Researcher: An exposed phenylalanine, set on a helix among lysines and arginines, marks this site on a bacterial NodB homology domain-containing protein. The binder is a 66-residue minibinder.

The target sequence is: MKRGWGDYQTNKRKFSIPVLTYHHVSPEGDFINVKPQIFEAQMRYLSEHGFTTLHTDEFMSILSGKKIPPKKSLMITFDDGWLDNWLVAFPILKKYGIKAVIFVITSLIAEKGRRHRVDEGTSVRLPDHKECQKMIQEGHASEVMLSWEEITEMLKSGLIEIQSHTHTHKRWDKLYKDTAKQIDNLNRELKTSKKVIEEKLDSRCNALCWPQGKYIKDYVDLAMSLGYELLFTTEKGANTQGTEPWKIRRIVIGNISLLTFRKKLFIHSRSWISKAYLRVFK

The starting design is: MAETIRRLIRTLERIARMLRENPDLMDEEGDQSEPTAREIALAEEIFRLIEEAEDLVEEIEEMLAQ

Here is the predicted structure of the unmutated complex.
Amino acid sequence: MKRGWGDYQTNKRKFSIPVLTYHHVSPEGDFINVKPQIFEAQMRYLSEHGFTTLHTDEFMSILSGKKIPPKKSLMITFDDGWLDNWLVAFPILKKYGIKAVIFVITSLIAEKGRRHRVDEGTSVRLPDHKECQKMIQEGHASEVMLSWEEITEMLKSGLIEIQSHTHTHKRWDKLYKDTAKQIDNLNRELKTSKKVIEEKLDSRCNALCWPQGKYIKDYVDLAMSLGYELLFTTEKGANTQGTEPWKIRRIVIGNISLLTFRKKLFIHSRSWISKAYLRVFK
Amino acid sequence: MAETIRRLIRTLERIARMLRENPDLMDEEGDQSEPTAREIALAEEIFRLIEEAEDLVEEIEEMLAQ
């Protein structure tokens, strides 16, 4: 029997996989929004420079050591399930063959409706993030969030994967001090979100992104017991050998210059630089 | 092999000099203002030097694996 083979494989499979976080792709440019032309320049850069985009199955295979990734591998993620992901981001992703994962708040996804995208000739004005939040609060979520019809069409492209951002996006730690009450409510949240996604899309829901990145060990244990295998956070950094599947790091991408985007990719695609950079420039 | 190692050392020394002379060169948390032509050229140069260093390390590793 040979011992130490795992150590050799671990050394030969050094990788650093950045997971990028987006929310809106819309005309209002701030840290939560990326202007469509800037987002397109970012996706074009990835396509032209040989980057490989990943879905969760590929990412899990890499983290577990079952697959050796290409050197320029990354994951694109979107939080919340905003309608502009369908209207604006999806045409761009499709144009450049870019894979992405959308974490959806399942209670906010509209049952029906298929709005025409910008590449289908729409000129519909997109509200900014503040107005989107107001519309949700006023009971108009369907006007600013994705629908299951649009999600299903994106899934058929083979480029878009749908995963959980919980059912209601509530902060149960803010609503209850009693951890047992937090867990009872989160149990229903995570079960409902997983069930809705799997039934609507006939696809596996095994990944979760925490509302505002807030979690404790008991939340992790609960999610894993319910069949979630990848838990995405707001902790800045890339993912390397030894990254725990319940603690996936992400890098928020805002309305930044292409040079800054290139720097982020360069730094965080290299584990030795990413670690040194975070120590110096945190 | 000796020549490959010498090239690696010179490449690393140039990288270190550029970072000392341009302390914000690899700052990825900068503002959203348009970069100058000089900033773009410096970033592209250090990307090239780091990639060259990585290629030289791979070359050395291949020699040692024989």
């Amino acid at each position: 029997m040979k011992r130490g083979w795992g150590d050799y494989q671990t050394n030969k499979r050094k990788f650093s996989i950045p997971v990028l976080t987006y929310h809106h792709v819309s005309p209002e440019g701030d840290f939560i929004n990326v202007k469509p032309q800037i987002f397109e320049a970012q996706m074009r850069y990835l396509s032209e420079h040989g980057f490989t985009t990943l879905h969760t199955d590929e990412f899990m295979s890499i983290l577990s050591g079952k697959k050796i990734p290409p050197k320029k591998s990354l994951m694109i993620t979107f939080d919340d399930g905003w309608l502009d992901n369908w209207l604006v981001a999806f045409p761009i992703l499709k144009k450049y063959g870019i894979k992405a994962v959308i974490f959806v708040i399942t209670s906010l996804i509209a049952e029906k409706g298929r709005r025409h995208r910008v590449d289908e000739g729409t000129s519909v004005r997109l509200p900014d993030h503040k107005e989107c939040q107001k519309m949700i609060q006023e009971g108009h979520a369907s006007e600013v969030m994705l629908s299951w019809e649009e999600i299903t069409e994106m899934l058929k492209s083979g480029l878009i994967e749908i995963q959980s951002h919980t059912h209601t996006h509530k902060r149960w730690d803010k609503l209850y001090k009693d951890t047992a009450k937090q867990i009872d409510n989160l149990n229903r949240e995570l079960k409902t979100s997983k069930k809705v996604i799997e039934e609507k899309l006939d696809s596996r829901c095994n990944a979760l992104c925490w509302p505002q990145g807030k979690y404790i060990k008991d939340y992790v244990d609960l999610a894993m017991s319910l069949g979630y295998e990848l838990l995405f956070t707001t902790e800045k950094g890339a993912n390397t050998q030894g990254t725990e599947p319940w603690k996936i790091r992400r890098i928020v991408i805002g309305n930044i210059s292409l040079l800054t985007f290139r720097k982020k990719l360069f730094i965080h695609s290299r584990s030795w630089i990413s670690k040194a950079y975070l120590r110096v420039f945190k | 092999m000796a020549e490959t190692i010498r090239r690696l050392i010179r490449t690393l020394e140039r990288i270190a000099r550029m970072l000392r002379e341009n302390p914000d060169l690899m700052d990825e948390e900068g503002d959203q203002s348009e970069p100058t032509a000089r900033e773009i050229a410096l970033a592209e140069e250090i990307f090239r030097l780091i990639e060259e260093a990585e290629d030289l390390v791979e070359e050395i590793e291949e020699m040692l694996a024989q």

How do the two meet?

Modeller: Every structure here is computed, and every effect on binding is inferred from those models, with nothing measured. That phenylalanine is the target's Phe266. The binder's second helix lays Phe47, Ile50 and Glu51 against it, while glutamates on that helix pair with target Arg262 and Arg270. The preceding binder loop runs past target Lys263, Lys264 and Tyr277, then on to Asn255 and Ile256.

Researcher: What happens with A43G+E54L, both in the second helix?

Modeller: It ranks far lower than the start. Originally, binder Ala43 rests on target Leu259, and Glu54 forms a salt bridge with target Arg270. The variant has no reliable predicted placement, so its contacts are unknown. Glycine removes a packing group and tends to loosen helices, while leucine cannot pair with a charge. Either or both could be responsible.

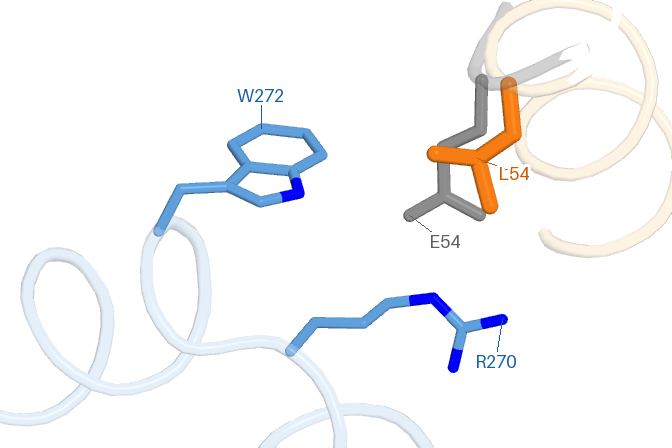
E54L near target Arg270 and Trp272, with the variant overlaid on the earlier pose, the old side chain in gray, the new one in orange and target residues in blue. Only one of the repeated predictions is pictured each time, with dashes for its possible hydrogen bonds; the text follows the consensus of the predictions, so the two can differ.

Researcher: And E28T+F47M, one in the loop and one in the helix?

Modeller: This also ranks far below the start. Binder Glu28 has salt bridges to target Lys236 and Lys264 and a hydrogen bond to His268, while binder Phe47 lies across target Arg262, Lys263 and Phe266. With both replaced, the prediction finds no convincing arrangement, and the pair alone cannot tell us which loss matters.

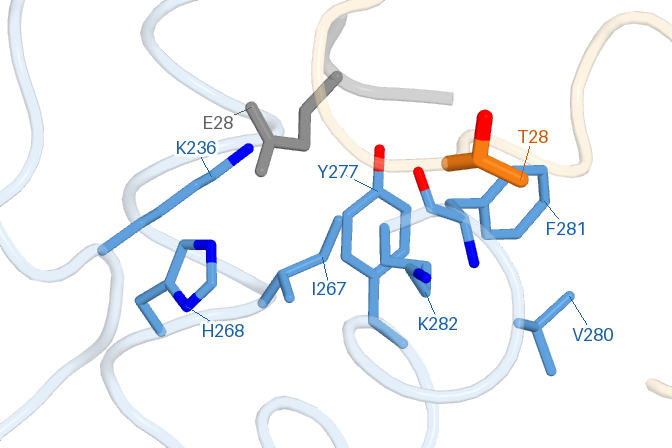
E28T, overlaid on the earlier pose, with target residues including Lys236, Ile267, His268 and Tyr277.

Researcher: What about A43V alone?

Modeller: It ranks higher and becomes the best design so far. Alanine touches only target Leu259, whereas valine keeps that contact and also reaches Lys263. A lysine's stem is hydrocarbon, so the extra methyl groups probably fill a small nonpolar gap. Val43 is carried forward.

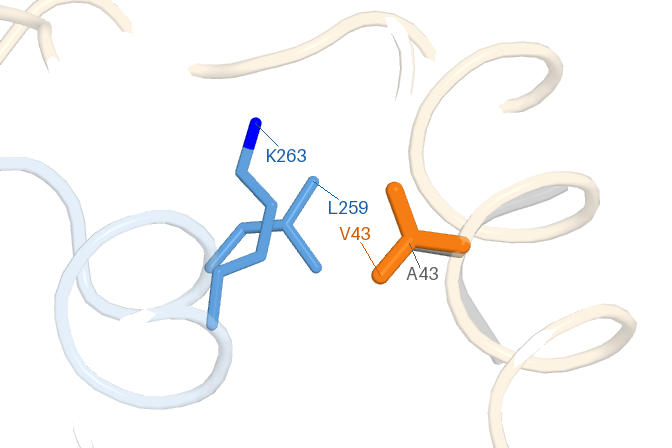
A43V beside target Leu259 and Lys263.

Researcher: On that background, how does F47I fare?

Modeller: Far lower, and no trustworthy complex emerges. Isoleucine is hydrophobic too, but shorter and branched close to the backbone. It presumably cannot replace a flat ring spanning target Phe266 and the stems of Arg262 and Lys263. Phe47 stays.

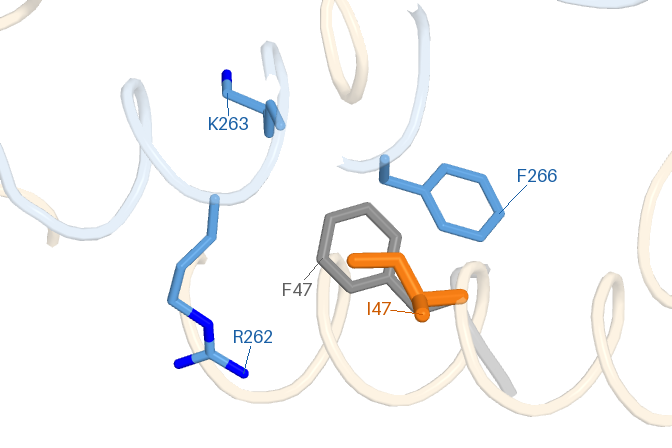
F47I with target Arg262, Lys263 and Phe266.

Researcher: What do the loop mutations E28D+P35I do?

Modeller: They rank lower than the best design so far. Binder Asp28 keeps the salt bridges to target Lys236 and Lys264 and adds a hydrogen bond to Tyr277, but no longer lies against Lys263 or Ile267. Binder Ile35 sits on target Leu259, as the proline does. The cost might be lost packing at 28 or lost loop stiffness at 35; the two are not separated.

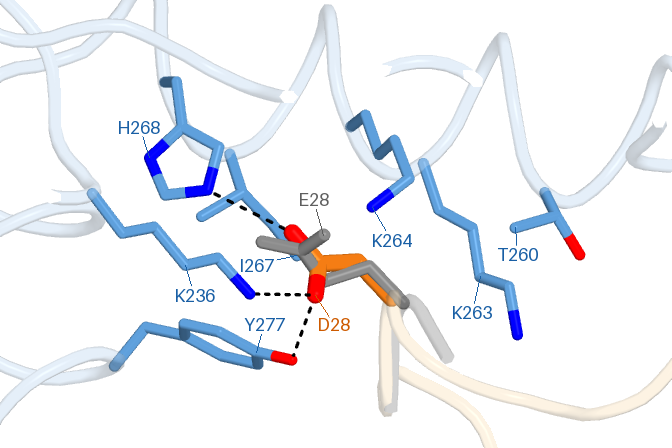
E28D among target residues including Lys236, Lys264, His268 and Tyr277.

Researcher: And E28T+Q32Y, in the same loop?

Modeller: That pair ranks higher, and both mutations join Val43 in the best design so far. Binder Thr28 gives up the salt bridges and the contacts with target Ile267 and His268. It stays against Lys263, Lys264 and Tyr277, and adds a side-chain hydrogen bond to Tyr277, while neighbouring binder Asp27 loses its own.

Binder Tyr32 retains the glutamine's contacts with target Ile38 and Asn255, including a hydrogen bond between backbones at Asn255, and spreads onto Ile256 and Ser257. Neither mutation can take the credit alone. Still, the salt bridges at 28 appear dispensable, which casts suspicion on F47M in the earlier pair.

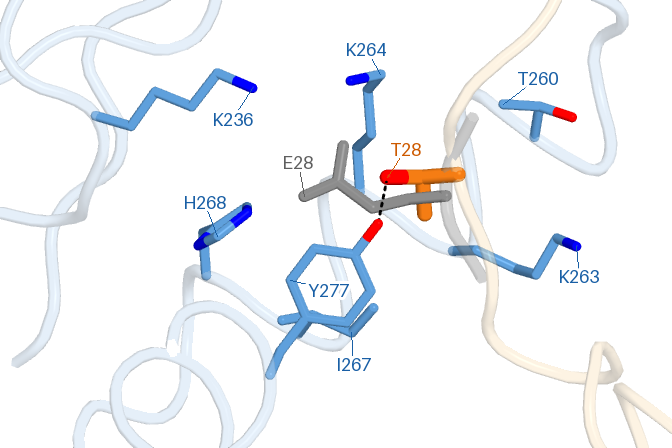
E28T with nearby target residues including Lys263, Lys264 and Tyr277.

Researcher: What if that threonine becomes tyrosine, T28Y?

Modeller: The variant ranks much lower. Tyrosine reaches target Ile267 and hydrogen-bonds to His268, but loses the contact with Lys263 and both the backbone and side-chain hydrogen bonds to Tyr277. The large ring may keep the loop from settling close to the target.

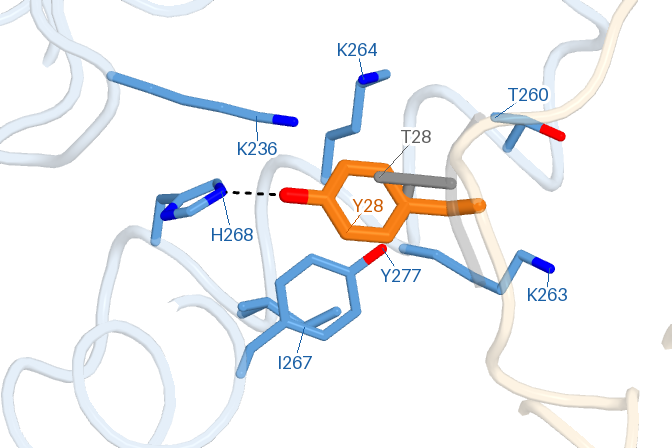
T28Y amid target residues including Lys264, Ile267, His268 and Tyr277.

Researcher: How does Y32D compare?

Modeller: It ranks about level, so Tyr32 remains. Aspartate loses target Ile38 and the backbone pairing with Asn255. It still touches Ile256 and Ser257, and makes new hydrogen bonds to Thr260 and to both the side chain and backbone of Ser257. Those polar contacts seem to compensate for the missing ring.

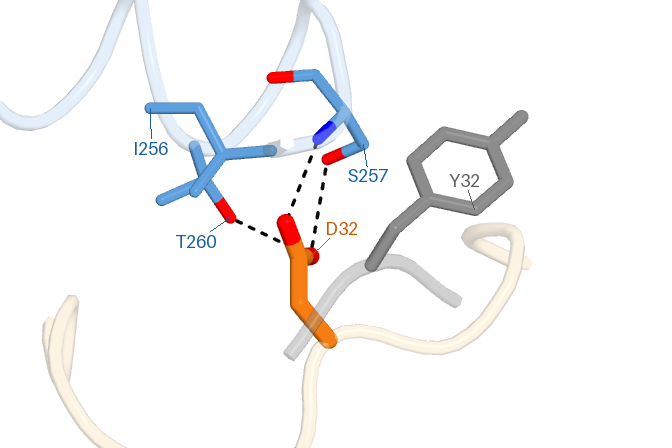
Y32D near target Ile256, Ser257 and Thr260, with the old binder overlaid on the new pose.

Researcher: And L25I, earlier in the loop?

Modeller: The ranking is essentially unchanged, and leucine is kept. Either residue hydrogen-bonds to target Lys263 through its backbone, which plausibly explains why this swap matters little. Binder Asp27 regains its hydrogen bond to target Tyr277, without evident benefit.

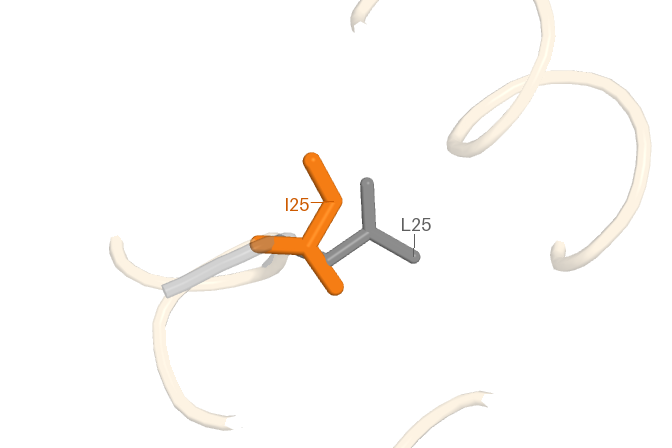
L25I, with no target residue near enough to be drawn.

Researcher: Back in the second helix, what does V43L give?

Modeller: A far lower ranking. Leucine touches the same target residues as valine, Leu259 and Lys263, so the contacts do not explain the drop. Since valine also outranks alanine, a reasonable inference is a tight space that alanine underfills and leucine crowds.

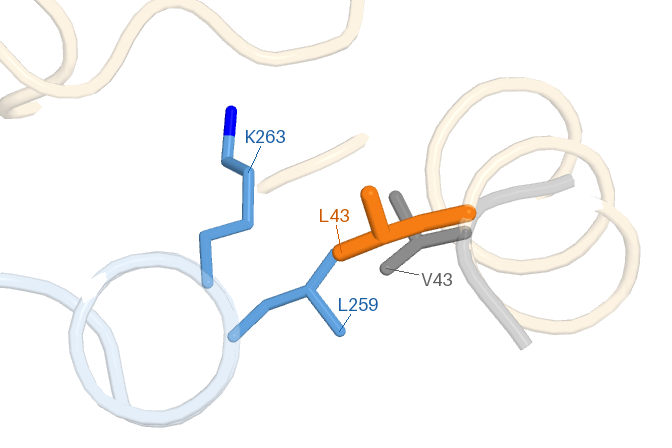
V43L next to target Leu259 and Lys263.

Researcher: What about I50Y, further along that helix?

Modeller: That ranks far lower too. Both side chains meet the hydrophobic cluster of target Phe266, Trp272 and Ile273, so again no lost partner accounts for it. Tyrosine may be too long here, or its hydroxyl may be poorly accommodated in a nonpolar patch.

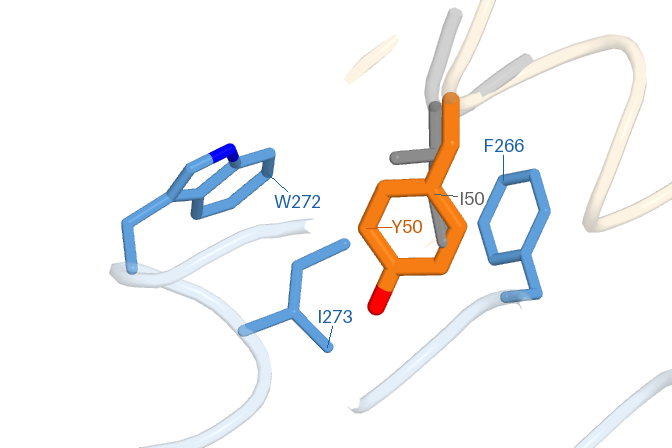
I50Y with target Phe266, Trp272 and Ile273.

Researcher: How does the loop mutation D27S do?

Modeller: It ranks higher, making a new best design so far. Like aspartate, serine touches target Phe281 and hydrogen-bonds to Lys263 through its backbone, leaving the gain unexplained by contacts. Perhaps a small neutral group is easier than a carboxylate to shield from water beside an aromatic ring.

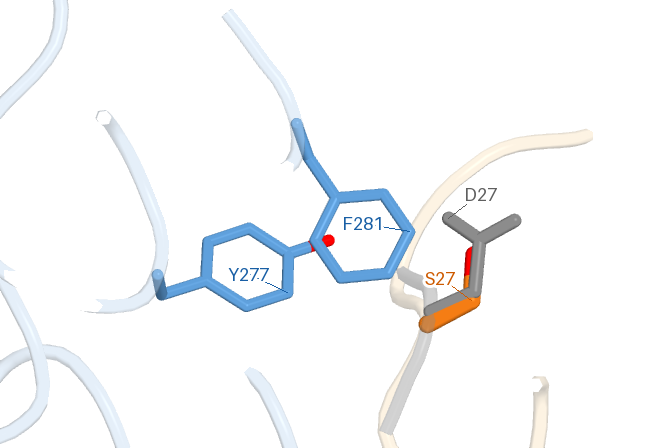
D27S near target Tyr277 and Phe281.

Researcher: With Ser27 in place, what is the effect of F47E?

Modeller: The design falls far lower. Glutamate forms a salt bridge with target Arg262 and still touches Phe266, but loses Lys263. In the loop, binder Glu29 gains a hydrogen bond to target Tyr277 while Thr28 stops packing against it. A complementary charge apparently cannot replace the ring's broad surface, consistent with the poor showing of the isoleucine and methionine variants.

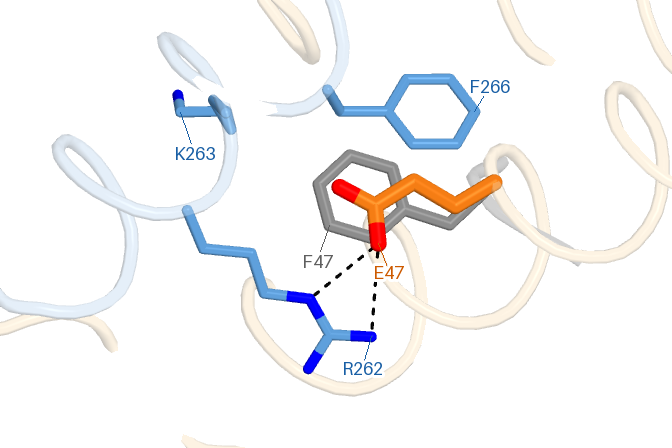
F47E beside target Arg262, Lys263 and Phe266.

Researcher: And Y32L?

Modeller: It ranks lower. Leucine holds on to target Ile256 alone, losing Ile38, Ser257 and the backbone hydrogen bond with Asn255. Given that aspartate matches tyrosine, this position seems to need broad coverage or a good set of hydrogen bonds, and leucine supplies neither.

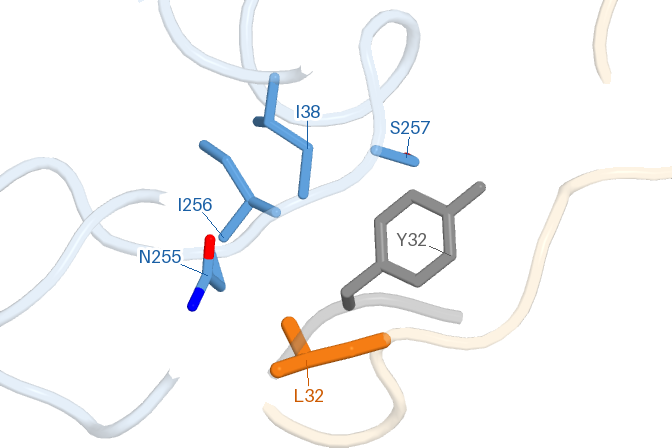
Y32L with target Ile38, Asn255, Ile256 and Ser257.

Researcher: Where does T28Q land?

Modeller: Lower than the best design so far. Glutamine reaches target Ile267 and His268 and keeps the backbone hydrogen bond to Tyr277, but gives up the side-chain bond to Tyr277 and the contact with Lys263. Binder Ser27 also comes away from target Phe281. As with tyrosine, a longer side chain may gain distant partners at the expense of the loop's close fit.

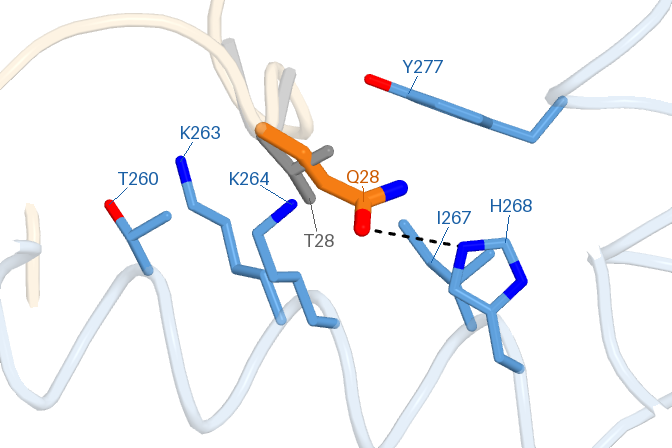
T28Q among target residues including Lys263, Ile267, His268 and Tyr277.

Researcher: Which design is best overall?

Modeller: The one carrying D27S+E28T+Q32Y+A43V. It ranks far higher than the start, and its interface is predicted with confidence.

Its sequence is: MAETIRRLIRTLERIARMLRENPDLMSTEGDYSEPTAREIALVEEIFRLIEEAEDLVEEIEEMLAQ

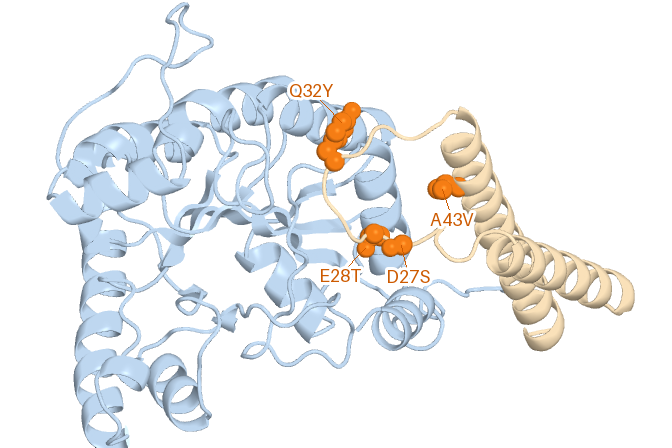
The whole final complex, with the target in pale blue, the binder in pale orange and side chains that differ from the start as orange spheres.

Researcher: So what does this target want from a binder?

Modeller: The predictions favor a helix with closely fitted nonpolar side chains: Val43 against target Leu259 and Lys263, Phe47 across Arg262, Lys263 and Phe266, and Ile50 on Phe266, Trp272 and Ile273. Acidic residues flank them, with binder Glu44 pairing with target Arg262, and Glu51 and Glu54 with target Arg270, although no variant isolates their contribution.

In the loop, they favor small, neutral, polar residues: Ser27 by target Phe281 and Thr28 hydrogen-bonded to target Tyr277, with the binder backbone at 25 and 27 engaging target Lys263. Position 32 can take tyrosine for coverage or aspartate for hydrogen bonds around target Ser257.

They disfavor replacing the ring at 47, enlarging 43 to leucine or 50 to tyrosine, lengthening 28 to glutamine or tyrosine, and putting leucine at 32. Although the site is rich in positive charge, predicted binding seems to depend more on each side chain's fit than on adding acidic groups.